Designing a minibinder for an FABP-like protein

The target is an FABP-like protein from Endopterygota: MSKLVGTYVHEKSENLDQYYSALGVPYIARKMMSFTSPKLTITNDGDTWTITTSTKLRTLKLEFKLGEEYDEDMPGGTLKSTTTVENDSKLVTVSIGPENTKIIRTYEATDDGCVLTLKHDKTGTEGKRYFKKA

The starting binder is: MEELLRLLEENPDDVSERLRIIAILFGEVEMYYDHQPGEINPDNIDEYVEELREFLEEEGISYREFFREFVEFVREHPEIFENR

In silico complex, binder last:
Amino acid sequence: MSKLVGTYVHEKSENLDQYYSALGVPYIARKMMSFTSPKLTITNDGDTWTITTSTKLRTLKLEFKLGEEYDEDMPGGTLKSTTTVENDSKLVTVSIGPENTKIIRTYEATDDGCVLTLKHDKTGTEGKRYFKKA
Amino acid sequence: MEELLRLLEENPDDVSERLRIIAILFGEVEMYYDHQPGEINPDNIDEYVEELREFLEEEGISYREFFREFVEFVREHPEIFENR
């Protein structure tokens, strides 16, 4: 159905160190973030979508319906998130956190992979993770 | 938390155990800055610690400095750790 459905392995990052630095992440944590190599799995079954992110340390599974708000409980507070599709190859998640902070996560399919773009309203910077289809 | 931080500040007799503590705490950091909730998976911690140890040595980062800087980071960022 969607070009995004599939399993992806992390290939490289772009501007992530600057993205985290702009958010105030100290050097030691940024070094550990650069060490992370996630695996991404996107599924769709009927009205339900899932996005699963796996690293050696953690597994995250988001389950949602397009256009319907859901909660993401995380350190520092709960995000109120809504995911929509812009076309058959792009999902956009808009999240509102404490103090109305806005975070945008964009998943976009490419010929042989997927690109995750992170954007935080506070900093105006973008960071990207490039994934290759497994 | 303070007991774990004191352990990390002491002269390390067991580097691997301290790296395990840091790996668990770093899971919270990942969730906070990646803006993605998740469950920390302890089954893979030993492999992660081995890879982290190799990474630090390759980067030329001493274990003592790494532990000290991480403790400073945790103490300076209660917003990440107080609710967990």
């Amino acid at each position: 159905m969607s070009k995004l459905v599939g399993t992806y392995v992390h290939e490289k990052s772009e501007n992530l160190d600057q993205y985290y630095s702009a958010l105030g992440v100290p050097y030691i944590a940024r070094k550990m973030m650069s060490f992370t190599s996630p695996k991404l799995t996107i599924t769709n079954d009927g009205d339900t979508w899932t996005i699963t992110t796996s690293t050696k340390l953690r597994t995250l599974k988001l389950e949602f319906k397009l256009g319907e708000e859901y909660d993401e409980d995380m350190p520092g507070g709960t995000l109120k998130s809504t995911t929509t599709v812009e076309n058959d190859s792009k999902l956009v998640t808009v999240s509102i956190g404490p103090e109305n902070t806005k975070i945008i996560r964009t998943y976009e399919a490419t010929d042989d992979g997927c690109v995750l773009t992170l954007k935080h309203d506070k900093t105006g910077t973008e960071g990207k993770r490039y994934f290759k289809k497994a | 938390m303070e007991e774990l931080l004191r352990l990390l500040e002491e002269n390390p007799d067991d580097v691997s155990e301290r790296l395990r503590i840091i790996a668990i705490l770093f899971g919270e950091v990942e969730m906070y800055y990646d803006h993605q909730p998740g469950e920390i998976n302890p089954d893979n911690i030993d492999e992660y610690v081995e890879e982290l140890r190799e990474f630090l040595e390759e980067e030329g980062i001493s274990y003592r400095e790494f532990f000290r800087e991480f403790v400073e980071f945790v103490r300076e960022h209660p917003e990440i750790f107080e609710n967990r």

Every structure and effect described here is predicted by computation, not measured.

Quick check on binder mutations E28->R, H35->K and F70->N: gain, loss or wash? A large predicted loss against the template (the best design so far, here the starting binder). No reliable pose emerges. Loop residue H35 hydrogen-bonds to target Y19, fourth-helix F70 covers target M32, and second-helix E28 grazes target P75. Losing either ring could matter, but the effects cannot be separated.

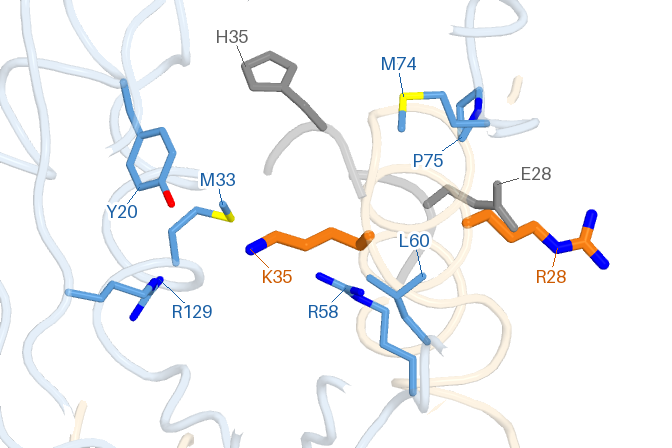
H35->K and E28->R on the template's pose near target Y20, R58 and P75, with old side chains gray, new ones orange and target residues blue. Only one of the repeated predictions is pictured each time, with dashes for its possible hydrogen bonds; the text counts only contacts that most of the models share.

How do E30->I and E79->L rate for affinity: positive, negative or null? Negative, the prediction says. In the second helix, E30 hydrogen-bonds to target T36 and pairs with target R58; isoleucine can do neither. Loop residue L79 gains a backbone hydrogen bond to target G76, apparently too little compensation.

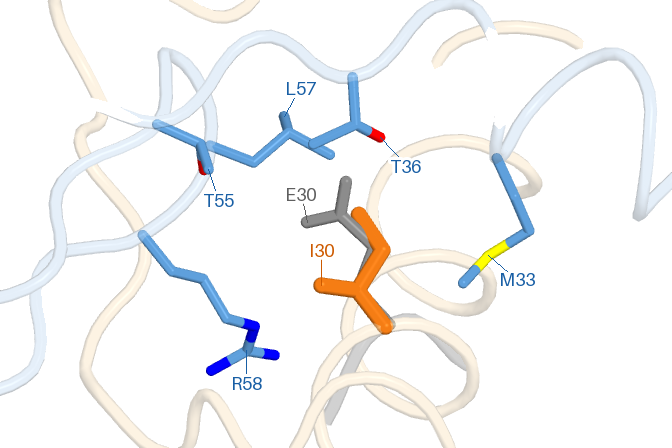
E30->I beside target T36 and R58.

Are V29->K and I40->M harmful or helpful to the complex? Harmful, as modelled, leaving the pose uncertain. Second-helix V29 only brushes target A29, and loop residue I40 brushes target L57 and R58. Such faint contacts do not explain the result.

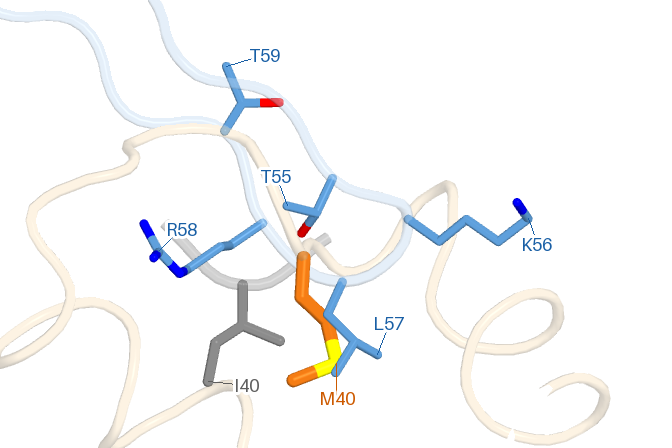
I40->M on the template's pose near target L57 and R58.

Gain, loss or wash for E69->F? A predicted loss. E69, in the fourth helix, rests against target I28. An aromatic ring might seem a good partner for isoleucine, yet the variant finds no dependable pose, perhaps because the ring is too bulky here.

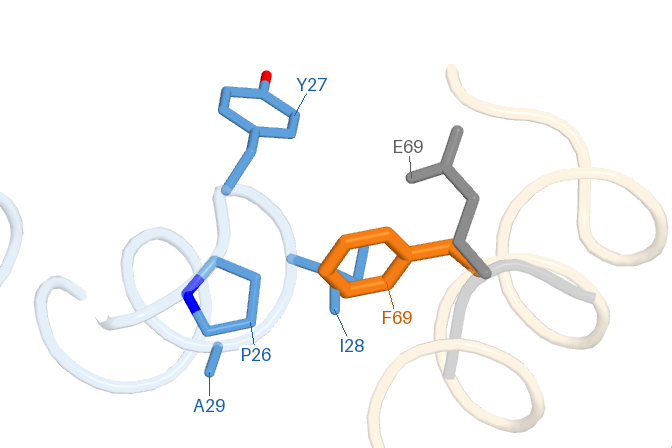
E69->F on the template's pose near target I28.

Is E51->P positive, negative or null for affinity? Negative, by prediction, with no trustworthy pose. E51 lies against target F35 and forms a salt bridge with target K56. Proline removes the charge and probably disturbs the third helix too.

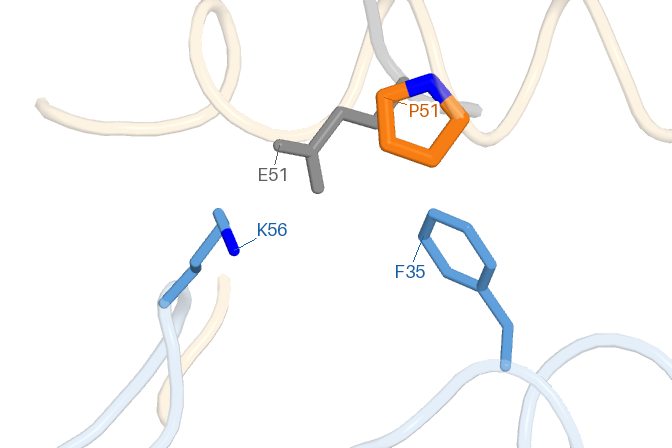
E51->P on the template's pose near target F35 and K56.

Do Q36->F and L52->M harm or help? They are predicted to harm. Loop residue Q36 only skims the target, whereas phenylalanine presses against target P38, T53 and T55. However, third-helix M52 keeps just target M32 of leucine's two partners, M32 and F35, and binder E30 loses its salt bridge. Those losses may outweigh the new packing.

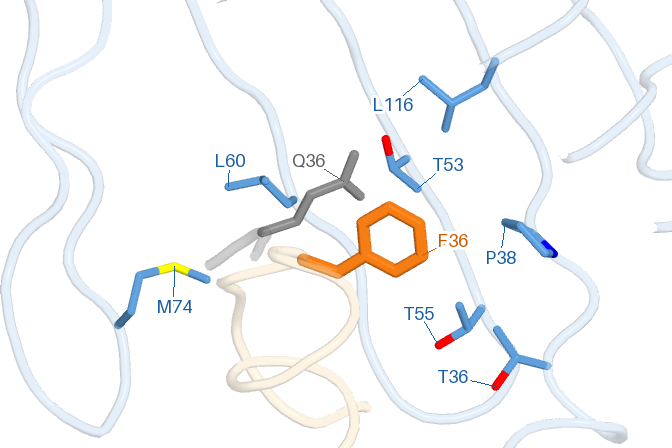
Q36->F among target P38, T53 and T55.

What about E30->M with F66->M: gain, loss or wash? A large computed loss, without a credible pose. Methionine cannot reproduce E30's polar bonds to target T36 and R58, and it replaces the fourth-helix ring covering target I28 and M32. Both variants with a nonpolar residue 30 decline, though neither isolates it.

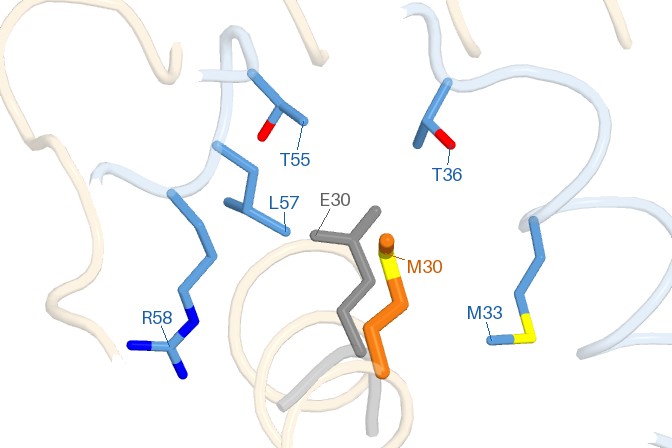
E30->M near target T36 and R58.

How do M31->D, H35->G and F66->A rate for affinity? Strongly negative in the prediction, and the binder has no clear placement. Second-helix M31 lies against target R58 and P75, H35 bonds to target Y19, and F66 covers target I28 and M32. Shrinking all three probably strips away too much contact.

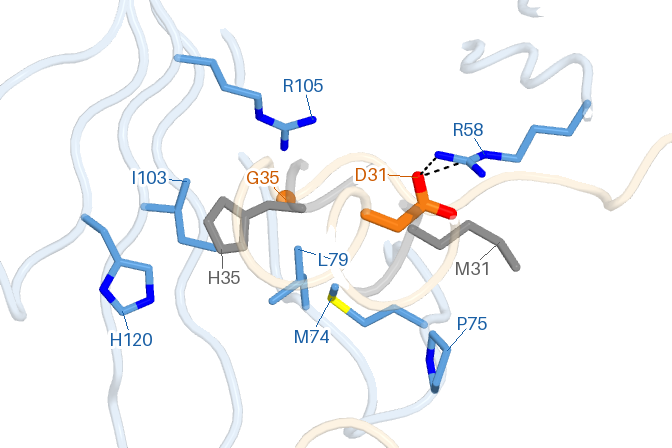
H35->G and M31->D near target R58, P75 and I103.

Is Q36->L harmful or helpful? Neither; it is predicted to be roughly neutral, so the template stays. Leucine settles against target T53, which glutamine only skims. Two backbone-mediated hydrogen bonds appear elsewhere, while binder Y32 leaves target G76. Extra contacts need not mean improvement.

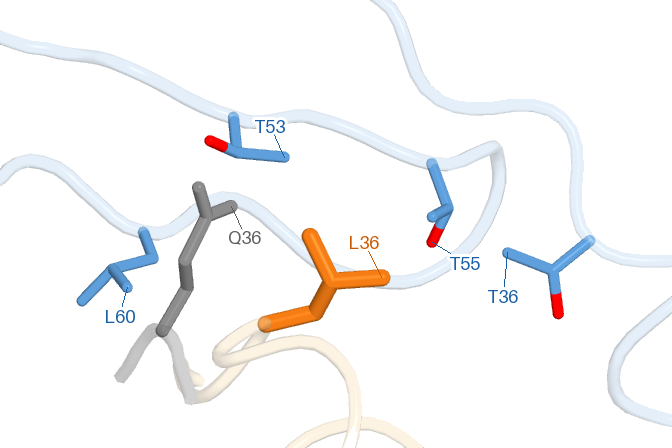
Q36->L near target T53, with the old binder laid onto the new pose.

Quick check on E39->Q and E59->W: gain, loss or wash? A large predicted loss, with the pose unresolved. Loop residue E39 bonds to target T59 through its backbone, which glutamine could also do. Third-helix E59 forms a salt bridge with target K31, which bulky tryptophan cannot. That makes E59->W the likelier cause, though this is unproven.

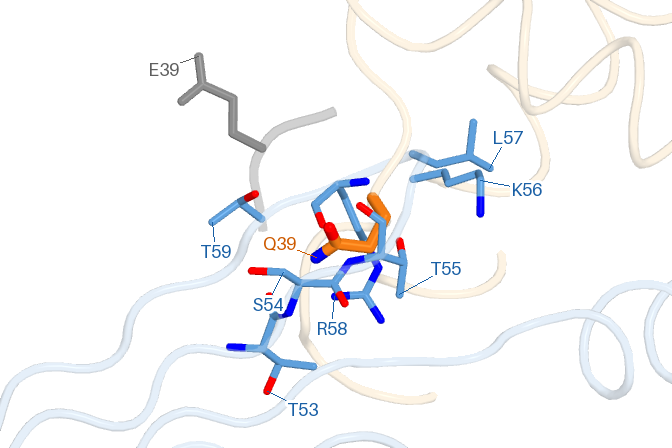
E39->Q on the template's pose near target T59.

Are G27->A and Y48->F positive, negative or null for affinity? Positive, as computed, and this variant becomes the template. G27 only grazes target R58; alanine reaches target L57 and may steady the second helix. Third-helix F48 keeps tyrosine's contacts with target F35 and L57, though not K56, and shedding the hydroxyl plausibly suits these nonpolar neighbors. Either mutation could be responsible. The binder's E59 salt bridge disappears, so it seems dispensable.

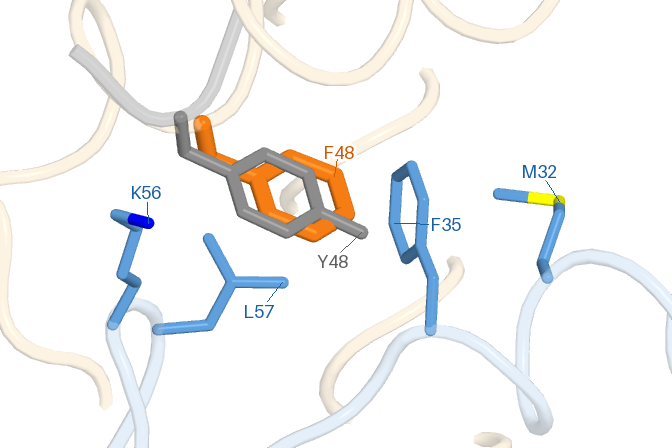
Y48->F beside target F35, K56 and L57.

Are A27->P, N41->T and R84->Q harmful or helpful? Harmful, the prediction says. P27 still touches target L57, and loop residue T41 keeps the backbone bond to it and adds another hydrogen bond. But terminal Q84 gives up arginine's contact with target P75, and binder H35 loses its bond to target Y19. That lost bond, or proline straining the helix, may be the cost.

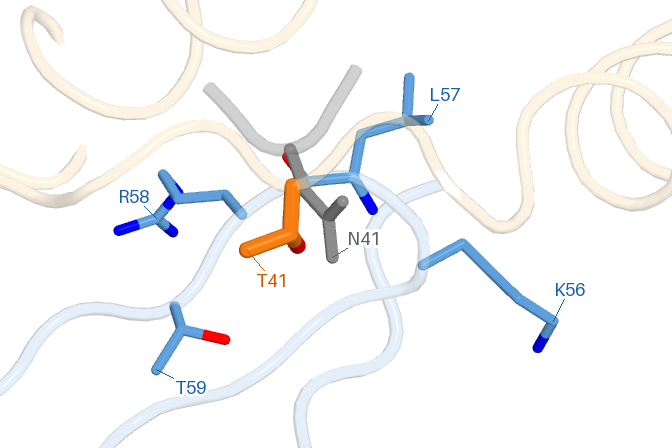
N41->T beside target L57 and T59.

Gain, loss or wash for H35->W? A predicted loss. Histidine hydrogen-bonds to target Y19 and, through the backbone, to target R105. Tryptophan forfeits both while touching target M74, L79, P98, T101 and I103. The site appears to value a compact polar ring over broader packing.

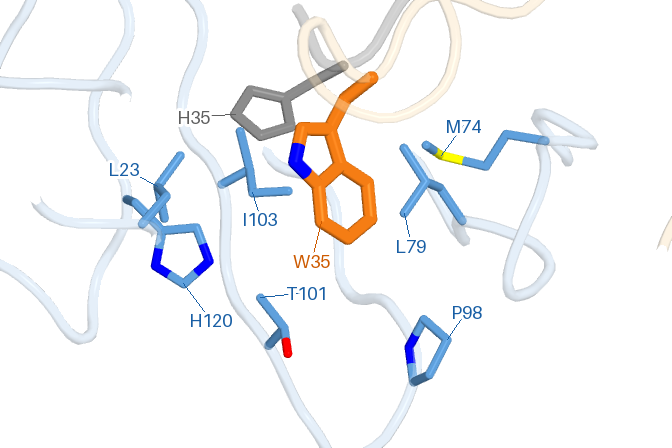
H35->W among target M74, L79 and I103.

How do H35->F and N41->P rate for affinity? Negative, as modelled. F35 in the binder contacts only target M74, losing histidine's hydrogen bonds. Proline lacks an amide hydrogen, and residue 41's backbone bond to target L57 vanishes. Both losses plausibly contribute.

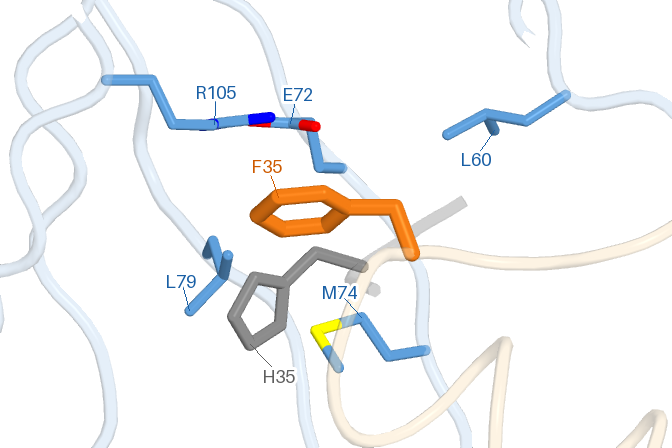
H35->F near target M74 and R105, with the old binder laid onto the new pose.

Does R84->M harm or help? Neither; the computed effect is roughly neutral, and the template stays. Methionine drops arginine's contact with target P75, suggesting that this contact at the binder's tail contributes little.

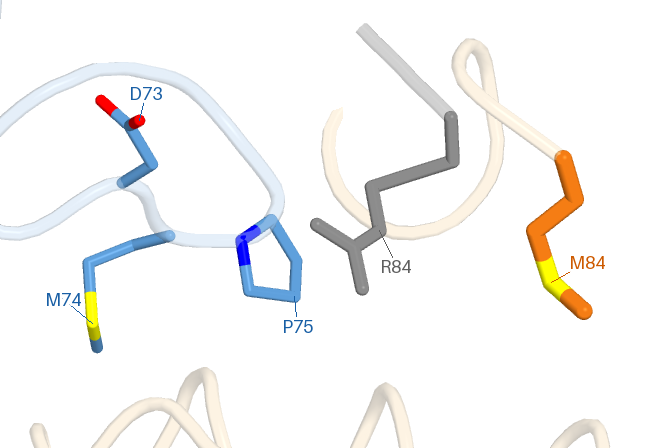
R84->M near target P75.

Quick check on P12->A: gain, loss or wash? A predicted gain, making this variant the template. Neither residue at this loop position makes lasting contact with the target. Binder H35 newly packs against target R105, so the effect may be indirect, but the contacts leave the cause unclear.

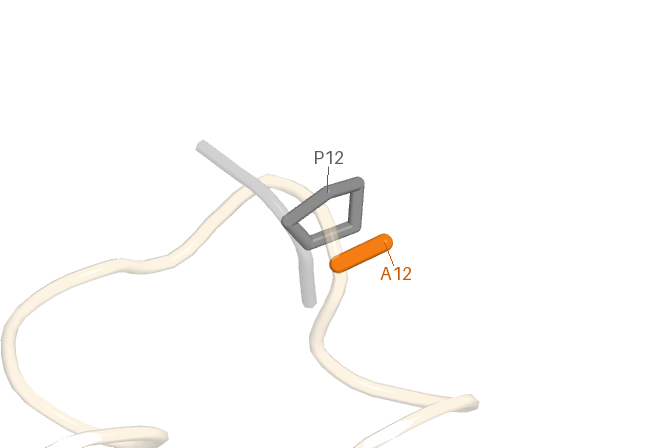
P12->A, with no target residue close enough to draw.

Are E28->I and E69->I positive, negative or null for affinity? Strongly negative, by prediction, with no settled pose. E28 now rests on target P75, while E69 just grazes target I28. These modest contacts hardly explain the drop; replacing two charges with branched hydrophobic groups may unsettle the binder itself.

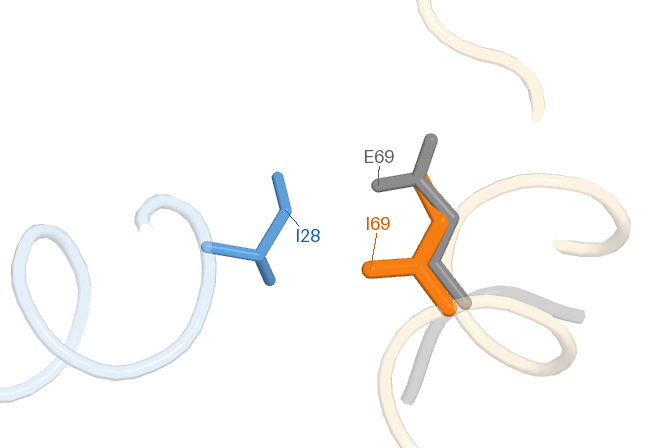
E69->I on the template's pose near target I28.

Are E28->P, Y33->L and N44->G harmful or helpful? Helpful, as computed, and the variant becomes the template. Second-helix L33 keeps tyrosine's contacts with target Y20, L23 and V25 and adds target M33, suggesting a good fit to this hydrophobic patch. P28 eases away from target P75, and third-helix G44 loses asparagine's hydrogen bond to the backbone of target K56. Binder E30 switches its hydrogen bond from target T36 to T55. No single mutation can be credited.

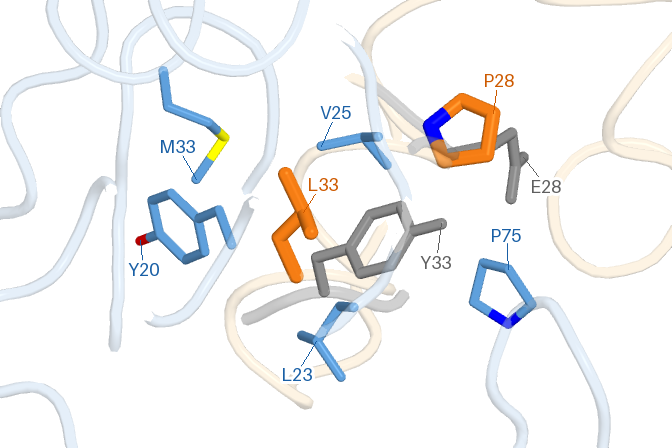
Y33->L and E28->P near target Y20, L23, V25, M33 and P75.

The best design carries P12->A, G27->A, E28->P, Y33->L, N44->G and Y48->F, and is predicted to be far better than the starting binder: MEELLRLLEENADDVSERLRIIAILFAPVEMYLDHQPGEINPDGIDEFVEELREFLEEEGISYREFFREFVEFVREHPEIFENR

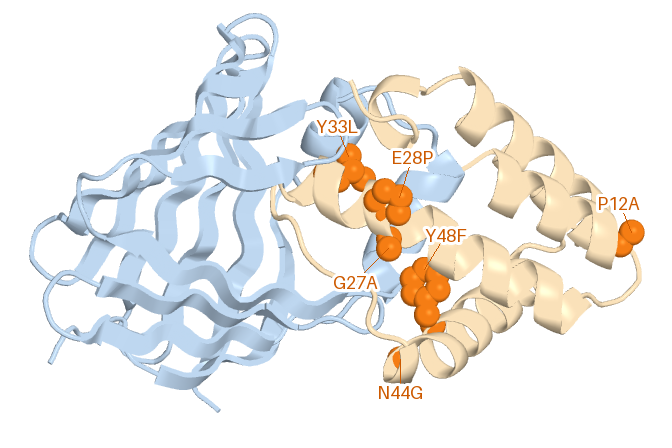
The final complex, with the target pale blue, the binder pale orange and side chains that differ from the start as orange spheres.

The predictions favor hydrophobic cover over the target's helices. Binder F26, F48, L52, F66 and F70 surround target M32, while binder F55 lies on target I28 and F35, and binder F73 on target V25, P26 and A29. Leucine at binder position 33 and phenylalanine at 48 suit their nonpolar surroundings, although each arrives alongside other mutations.

They also favor specific polar partners: histidine at binder position 35 for target Y19, and acids at 30, 34 and 51 for target R58, R129 and K56, respectively. Binder residues 39 and 41 need backbones free to pair with target T59 and L57. Binder positions 36 and 84 tolerate leucine and methionine, respectively, and alanine is preferred to proline at 12.

The predictions argue against tryptophan at binder position 35, proline at 51 and phenylalanine at 69. With less certainty, because the mutations come in groups, they also discourage a nonpolar residue at 30, proline at 41, and removing the rings at 66 and 70.